Engineer: The surface this nanobody covers is a strand of the target, plus its N-terminus and the helix near its C-terminus. The target is an endonuclease, or one domain of it, from an unclassified Verrucomicrobiota organism.

Target sequence: MFHVYVLRSSKNGRRYIGSCQNIADRVRQHNNGVSKATRPGIPWSFIHTETFSTRAEAVRKEQYFKTGRGRDELNRLYW

Starting nanobody, numbered sequentially: QVQLVESGGGLVQPGGSLRLSCAASGFTDLIETYAWFRQAPGKEREGVSWLHTLVGSTTYVDSVKDRFTISRHNANNTVYLQMNMLKPEDTAIYYCAASRTWSPRRPEEIFAYWGQGTQVTVSS

Structure prediction before any mutation:
Amino acid sequence: MFHVYVLRSSKNGRRYIGSCQNIADRVRQHNNGVSKATRPGIPWSFIHTETFSTRAEAVRKEQYFKTGRGRDELNRLYW
Amino acid sequence: QVQLVESGGGLVQPGGSLRLSCAASGFTDLIETYAWFRQAPGKEREGVSWLHTLVGSTTYVDSVKDRFTISRHNANNTVYLQMNMLKPEDTAIYYCAASRTWSPRRPEEIFAYWGQGTQVTVSS
């Protein structure tokens, strides 16, 4: 199974969108500073996760959430 | 496709207990959240309890905390709501719902699958 996730920074309020196969490991890696893109916003917490049976579906949804329409949807549901 | 069928509603006296069941079938491996919602006459439908399938964590609205317990039995793919210390205010149609997503904010909009509902009546 493949997952799409959206994080929110409690430090600066920014969001981060990604995909993975292990949700718990991925947010822990971000909060441990492994990724340069998310390091300035530590600590991070999930605001959305979603499961797909294929990697291609998960990547497509991740890319959608990075568009203007995807951002508007996340803002309507959660912000 | 996921199908949800609730059962176990009925008439009960204040202080009594009921156990609601939600039989889930279809492609349930994609479900991240099971939830119970309720709708009392003249009110908006409200979330009652949530279960995150990936980690097994549970959450409750304050008004039912310590009285209601959500659980899942994997062998028969059934979600339960044990309701104890029932009050007249708990009278409602109870719906089982499911989502391919999970969020600590738990918006109703993420729930794509719904049962038909089961009536719970607590008579004072």

Analyst: The covered strand runs from target Phe46 to Phe52. Every structure and binding outcome here is computed, and none has been checked by experiment.

Engineer: Binder CDR3 residue Trp102 touches target Phe46 and pairs backbones with Thr49, while binder Pro104 rests on target Ile47. Say whether W102H with P104W raises predicted binding.

Analyst: It doesn't; it lowers it. The mutant has no reliable pose, and neither substitution can be blamed individually.

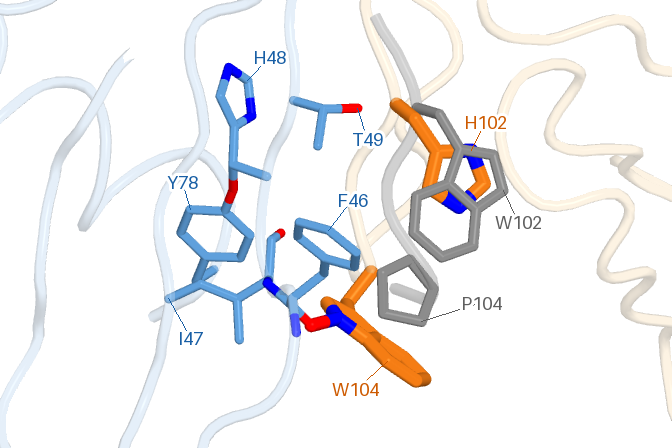
W102H and P104W near target Phe46 to Thr49 and Tyr78, with old side chains gray, new ones orange and target residues blue. Each close-up shows one of several predicted models, with close polar atoms joined by dashes; the text counts only contacts that most of the models share.

Engineer: In CDR1, binder Leu30 lies against target Met1, Thr51, Phe52 and Ser53. True or false: L30I strengthens predicted binding.

Analyst: False; it gets weaker, and the pose becomes uncertain. Both side chains are equally large and hydrophobic, so shape may matter in this setting.

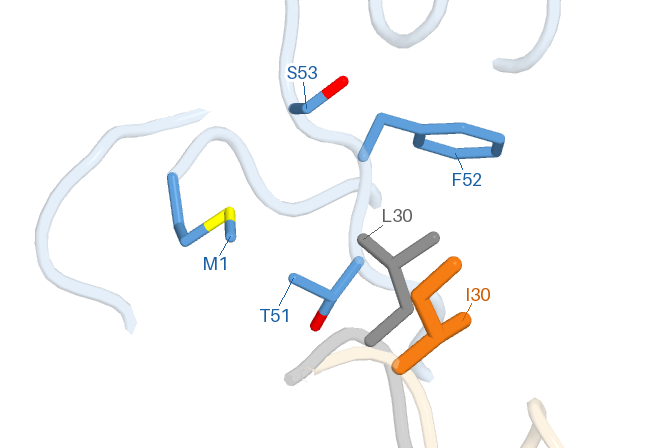
L30I beside target Met1 and Thr51 to Ser53.

Engineer: Binder Glu32, also in CDR1, hydrogen-bonds to target Thr49 and Thr51 and touches Glu50. Is E32S a predicted upgrade?

Analyst: Yes, and it becomes the working design. Ser32 only grazes those threonines, and target Glu50 now meets binder Arg100 instead of Thr101. Removing a negative charge beside Glu50 may outweigh the lost hydrogen bonds.

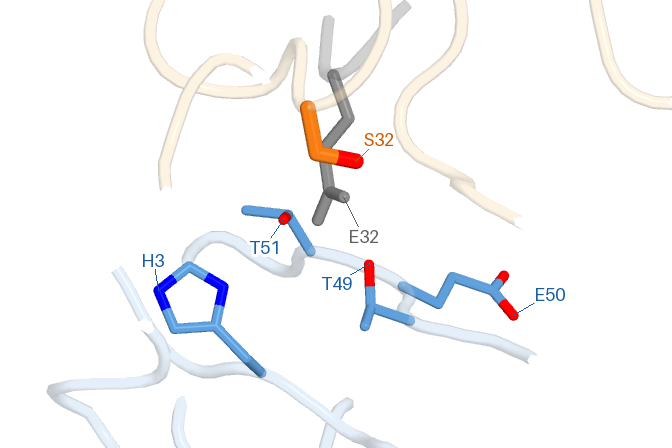
E32S with target His3 and Thr49 to Thr51.

Engineer: That CDR3 residue, Arg100, also pairs backbones with target Thr51. Say whether R100H raises modelled binding.

Analyst: It doesn't; it lowers it, leaving no dependable pose. Histidine is shorter and mostly neutral, probably a poorer partner for the target's acidic Glu50.

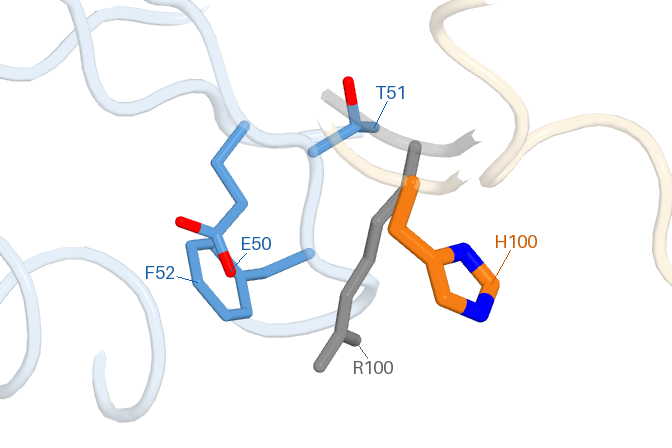
R100H near target Glu50, Thr51 and Phe52.

Engineer: In CDR2, binder His52 hydrogen-bonds to target Thr49. True or false: H52K strengthens predicted binding.

Analyst: False; it gets far weaker, with no trustworthy pose. A long, charged side chain may be hard to accommodate here.

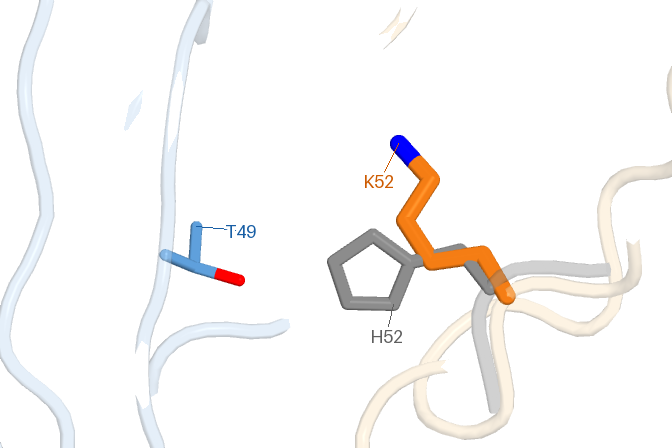
H52K beside target Thr49.

Engineer: Binder Thr101 in CDR3 sits against target His48. Is T101I an upgrade for expected binding?

Analyst: Yes, a large one, and we keep it. Ile101 contacts both His48 and Glu50, while binder Arg105 reaches target Ile47 and nears Arg8. Isoleucine retains threonine's strand-friendly branching, and its extra hydrocarbon likely covers the target's ring and glutamate stem better.

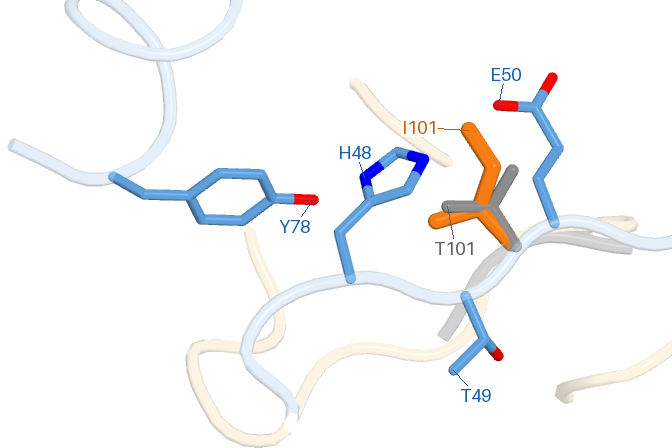
T101I with target His48 to Glu50 and Tyr78.

Engineer: Besides touching Ile47 and approaching the like-charged Arg8, binder Arg105 lies on target Tyr78 and hydrogen-bonds to its backbone. Say whether R105I raises predicted binding.

Analyst: It doesn't; it lowers it. Ile105 keeps only the Tyr78 packing. With binder Pro104 next door, relieving the repulsion apparently doesn't repay the lost contacts.

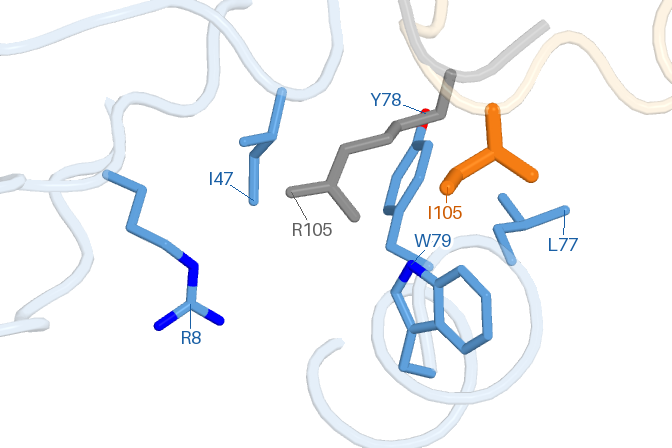
R105I among target Arg8, Ile47 and Leu77 to Trp79.

Engineer: Binder Arg100 still touches target Glu50 and pairs with Thr51. True or false: R100N strengthens computed binding.

Analyst: False; it gets weaker. Asn100 keeps the backbone pairing but misses Glu50. Binder Phe27 picks up target Met1 and Ser53, but binder Leu30, Ser32 and Pro104 lose their respective contacts with Ser53, Thr51 and Phe46. Arginine's reach or charge seems to add something beyond the backbone.

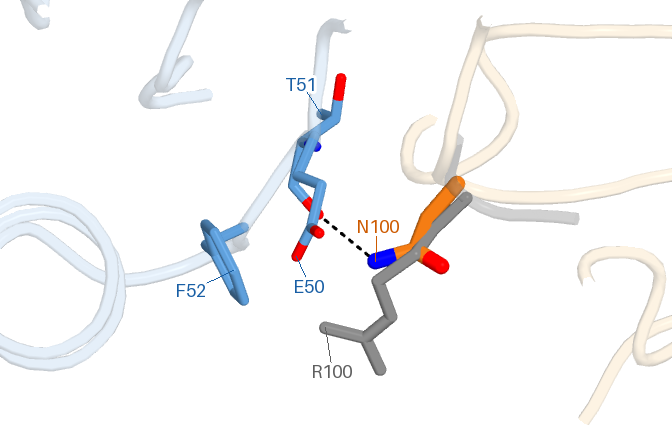
R100N near target Glu50, Thr51 and Phe52.

Engineer: Binder Leu30 still covers target Met1 and Thr51 to Ser53. Is L30G a predicted upgrade over the working design?

Analyst: No, it's a steep downgrade, without a settled pose. Glycine offers nothing to pack and may loosen CDR1.

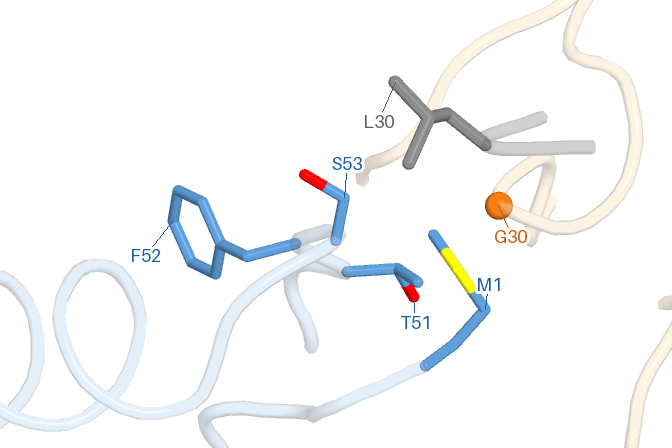
L30G beside target Met1 and Thr51 to Ser53.

Engineer: Binder His52 has no consistent target contact at this stage. Say whether H52N raises predicted binding.

Analyst: It doesn't; binding is flat, so histidine stays. Asn52 also lacks a lasting contact, and binder Ser32 loses its hydrogen bond to target Thr51. Given the lysine result, this position seems to tolerate compact, neutral polar residues.

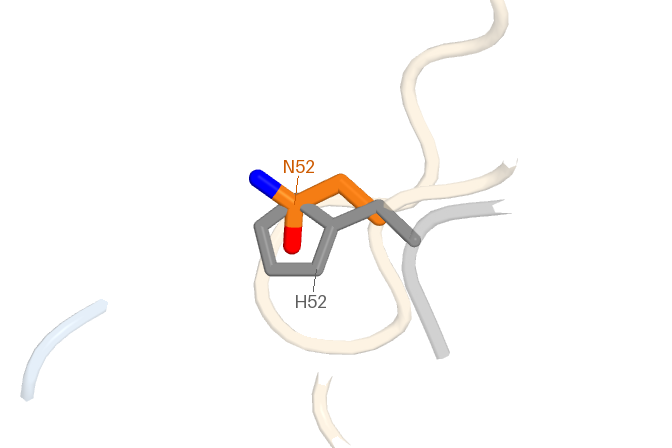
H52N, with no target residue close enough to draw.

Engineer: Binder Ile110 in CDR3 only brushes target Tyr78. True or false: I110L strengthens modelled binding.

Analyst: False; it gets much weaker. Leu110 grazes target Leu77 instead. Binder Ser32 and Ser103 lose hydrogen bonds to target Thr51 and the Ile47 backbone, and binder Pro104 leaves Phe46. Ile110 may therefore support the loop's shape.

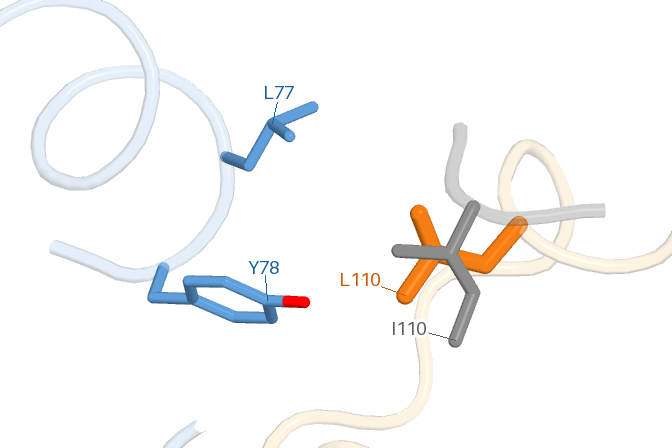
I110L near target Leu77 and Tyr78.

Engineer: Back to binder Leu30, on target Met1 and Thr51 to Ser53. Is L30V an upgrade for predicted binding?

Analyst: Yes, and it joins the working design. Val30 touches just Phe52 and Ser53, while binder Arg100 gains target Phe52. The contacts don't explain why valine helps where isoleucine hurt, though those mutants have different backgrounds.

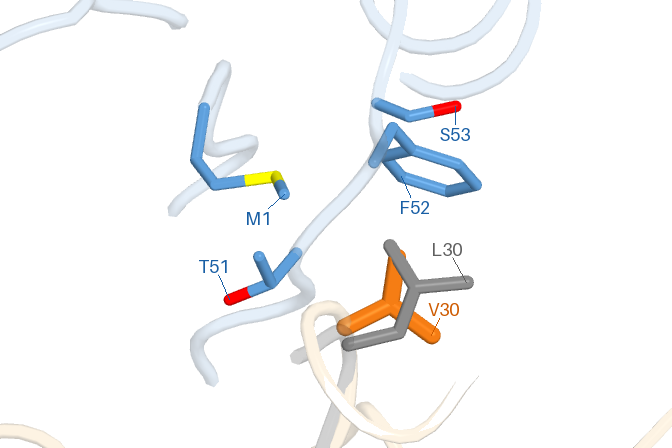
L30V beside target Met1 and Thr51 to Ser53.

Engineer: Binder Asp29 in CDR1 touches target Met1, and binder Arg100 engages Glu50, Thr51 and Phe52. Say whether D29E with R100E raises expected binding.

Analyst: It doesn't; it lowers it sharply. Glu29 still meets Met1, but Glu100 only skims target Thr49 to Thr51, losing the backbone pairing. Binder Val30, Ser103 and Pro104 shed contacts too. Repulsion from target Glu50 is plausible, though the substitutions aren't separated.

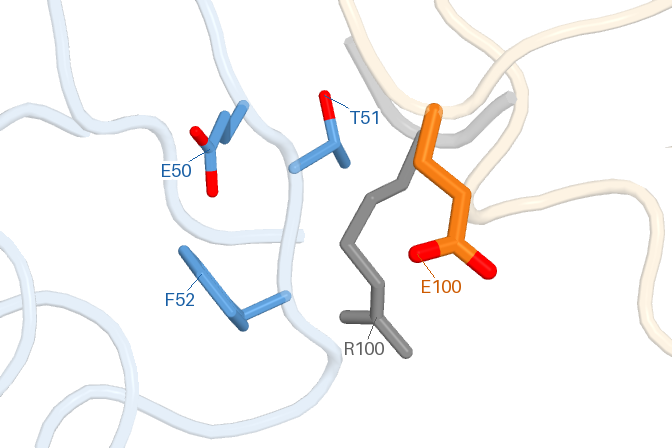
R100E near target Glu50, Thr51 and Phe52.

Engineer: Binder Trp102 pairs backbones with target Thr49. True or false: W102H alone strengthens predicted binding.

Analyst: False; it gets far weaker, and no convincing pose emerges. Histidine has the same backbone groups, so the larger ring probably helps hold CDR3 in place.

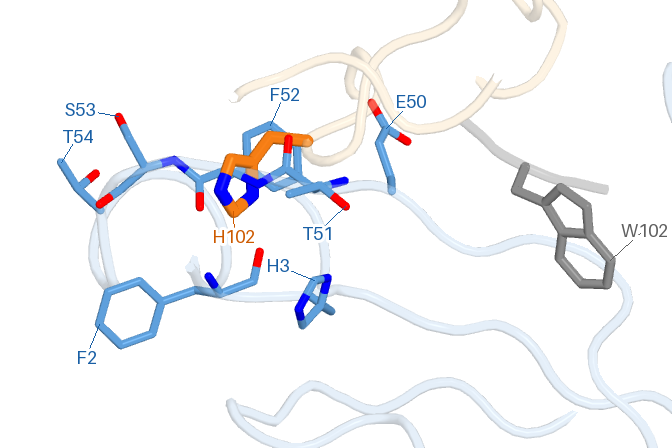
W102H laid onto the earlier design's pose, with target Phe2, His3 and Glu50 to Thr54.

Engineer: Binder Val30 touches target Phe52 and Ser53, and binder Ser32 hydrogen-bonds to Thr51. Is V30L with S32E a predicted upgrade?

Analyst: No, it's a large downgrade, with an unreliable pose. Restoring both starting residues undoes earlier gains, but their shares of this loss are unknown.

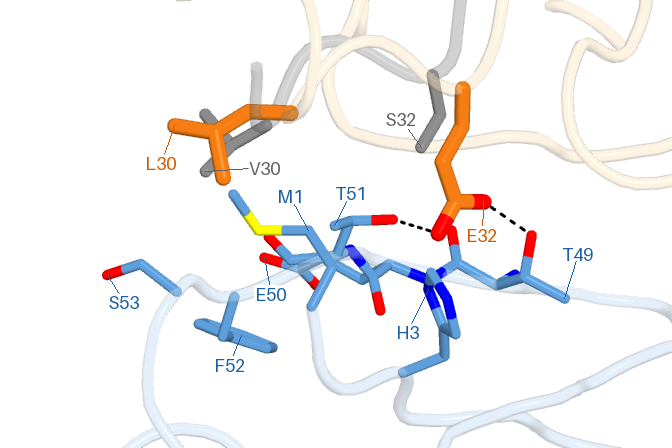
V30L and S32E with target Met1, His3 and Thr49 to Ser53.

Engineer: Binder Pro104 rests on target Phe46 and Ile47. Binder Arg105 contacts Ile47 and Tyr78, near Arg8. Say whether P104I with R105I raises computed binding.

Analyst: It does, and both carry forward. Ile104 pairs backbones with target Ile47 and packs against it and Tyr78, while Ile105 covers Leu77 and Tyr78. Binder Val55 gains target Phe46, and binder Trp102 gains Ile47 and His48. Binder Val30 and Arg100 leave target Phe52, and Arg100 also leaves Glu50.

Proline lacks a backbone NH, so replacing it may extend the strand pairing, with both isoleucines suiting this hydrophobic patch. R105I alone was predicted to hurt, so its effect may depend on its neighbour, but P104I is untested alone.

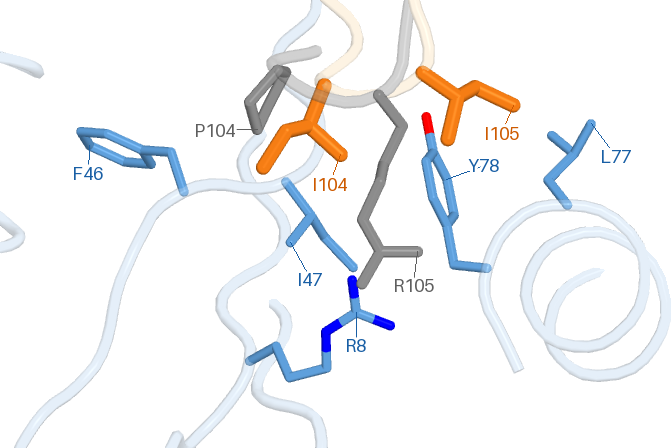
P104I and R105I among target Arg8, Phe46, Ile47, Leu77 and Tyr78.

Engineer: Binder Ile101 lies against target Glu50. True or false: I101P strengthens predicted binding.

Analyst: False; it gets much weaker, and the pose is doubtful. Proline likely distorts the backbone between binder Arg100 and Trp102, which both pair with the target strand.

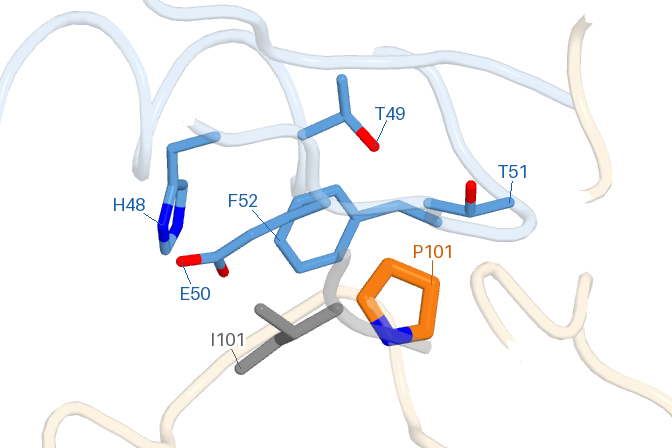
I101P laid onto the earlier design's pose, with target His48 to Phe52.

Engineer: Binder Asp29 still touches target Met1. Is D29N an upgrade for modelled binding?

Analyst: No, it's a sideways move, so aspartate stays. Asn29 makes the same contact, suggesting that this charge matters little.

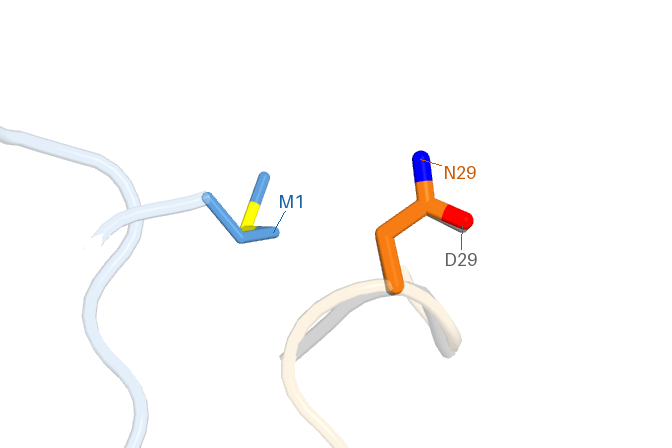
D29N beside target Met1.

Engineer: Binder Val30 now rests on target Met1. Say whether V30F raises predicted binding.

Analyst: It doesn't; binding is flat, and valine stays. Phe30 only grazes Met1 and Thr51, and binder Trp102 loses target His48. The ring seems tolerated without finding useful packing.

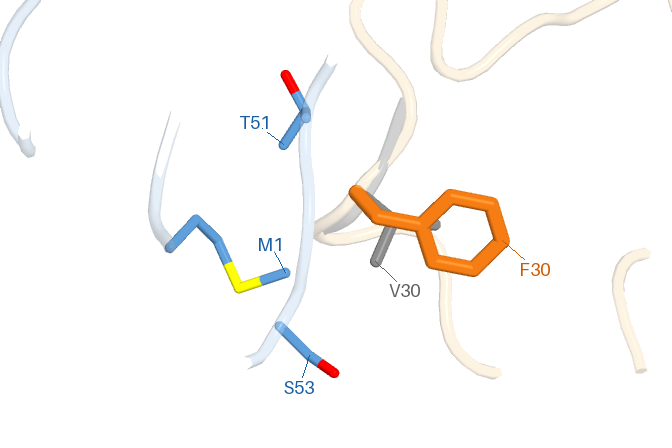
V30F near target Met1, Thr51 and Ser53.

Engineer: Which design comes out best overall?

Analyst: The one carrying L30V, E32S, T101I, P104I and R105I. Its predicted binding is far better than the start's, with a confidently modelled interface.

Final sequence: QVQLVESGGGLVQPGGSLRLSCAASGFTDVISTYAWFRQAPGKEREGVSWLHTLVGSTTYVDSVKDRFTISRHNANNTVYLQMNMLKPEDTAIYYCAASRIWSIIRPEEIFAYWGQGTQVTVSS

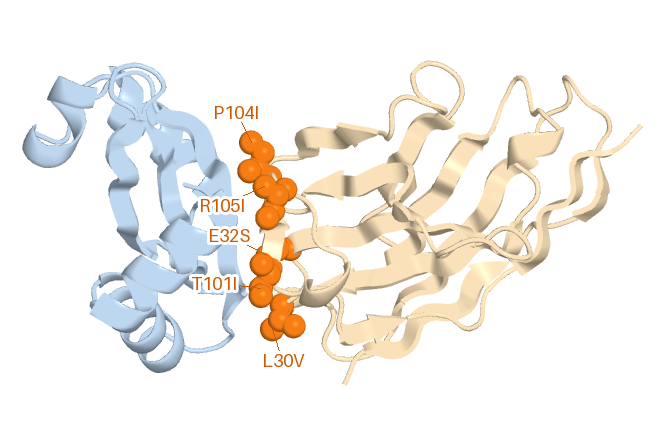
The whole final complex, with the target pale blue, the binder pale orange and side chains that differ from the start as orange spheres.

Engineer: What does this target want from a binder?

Analyst: The predictions favor a CDR3 running along the target strand, with binder positions 100, 102 and 104 pairing backbones with target Thr51, Thr49 and Ile47. They favor arginine at 100, isoleucine beside target Glu50 at 101, and tryptophan over target Phe46 to His48 at 102. Isoleucines at 104 and 105 together suit the target's Ile47, Leu77 and Tyr78 patch, and isoleucine at 110 appears to support the loop.

Elsewhere on the binder, they favor a small, neutral serine at 32, valine or phenylalanine at 30, and histidine or asparagine at 52. They argue against proline at 101, histidine at 102, glycine at 30, lysine at 52, leucine at 110, shorter replacements for Arg100, and probably acidic side chains near target Glu50.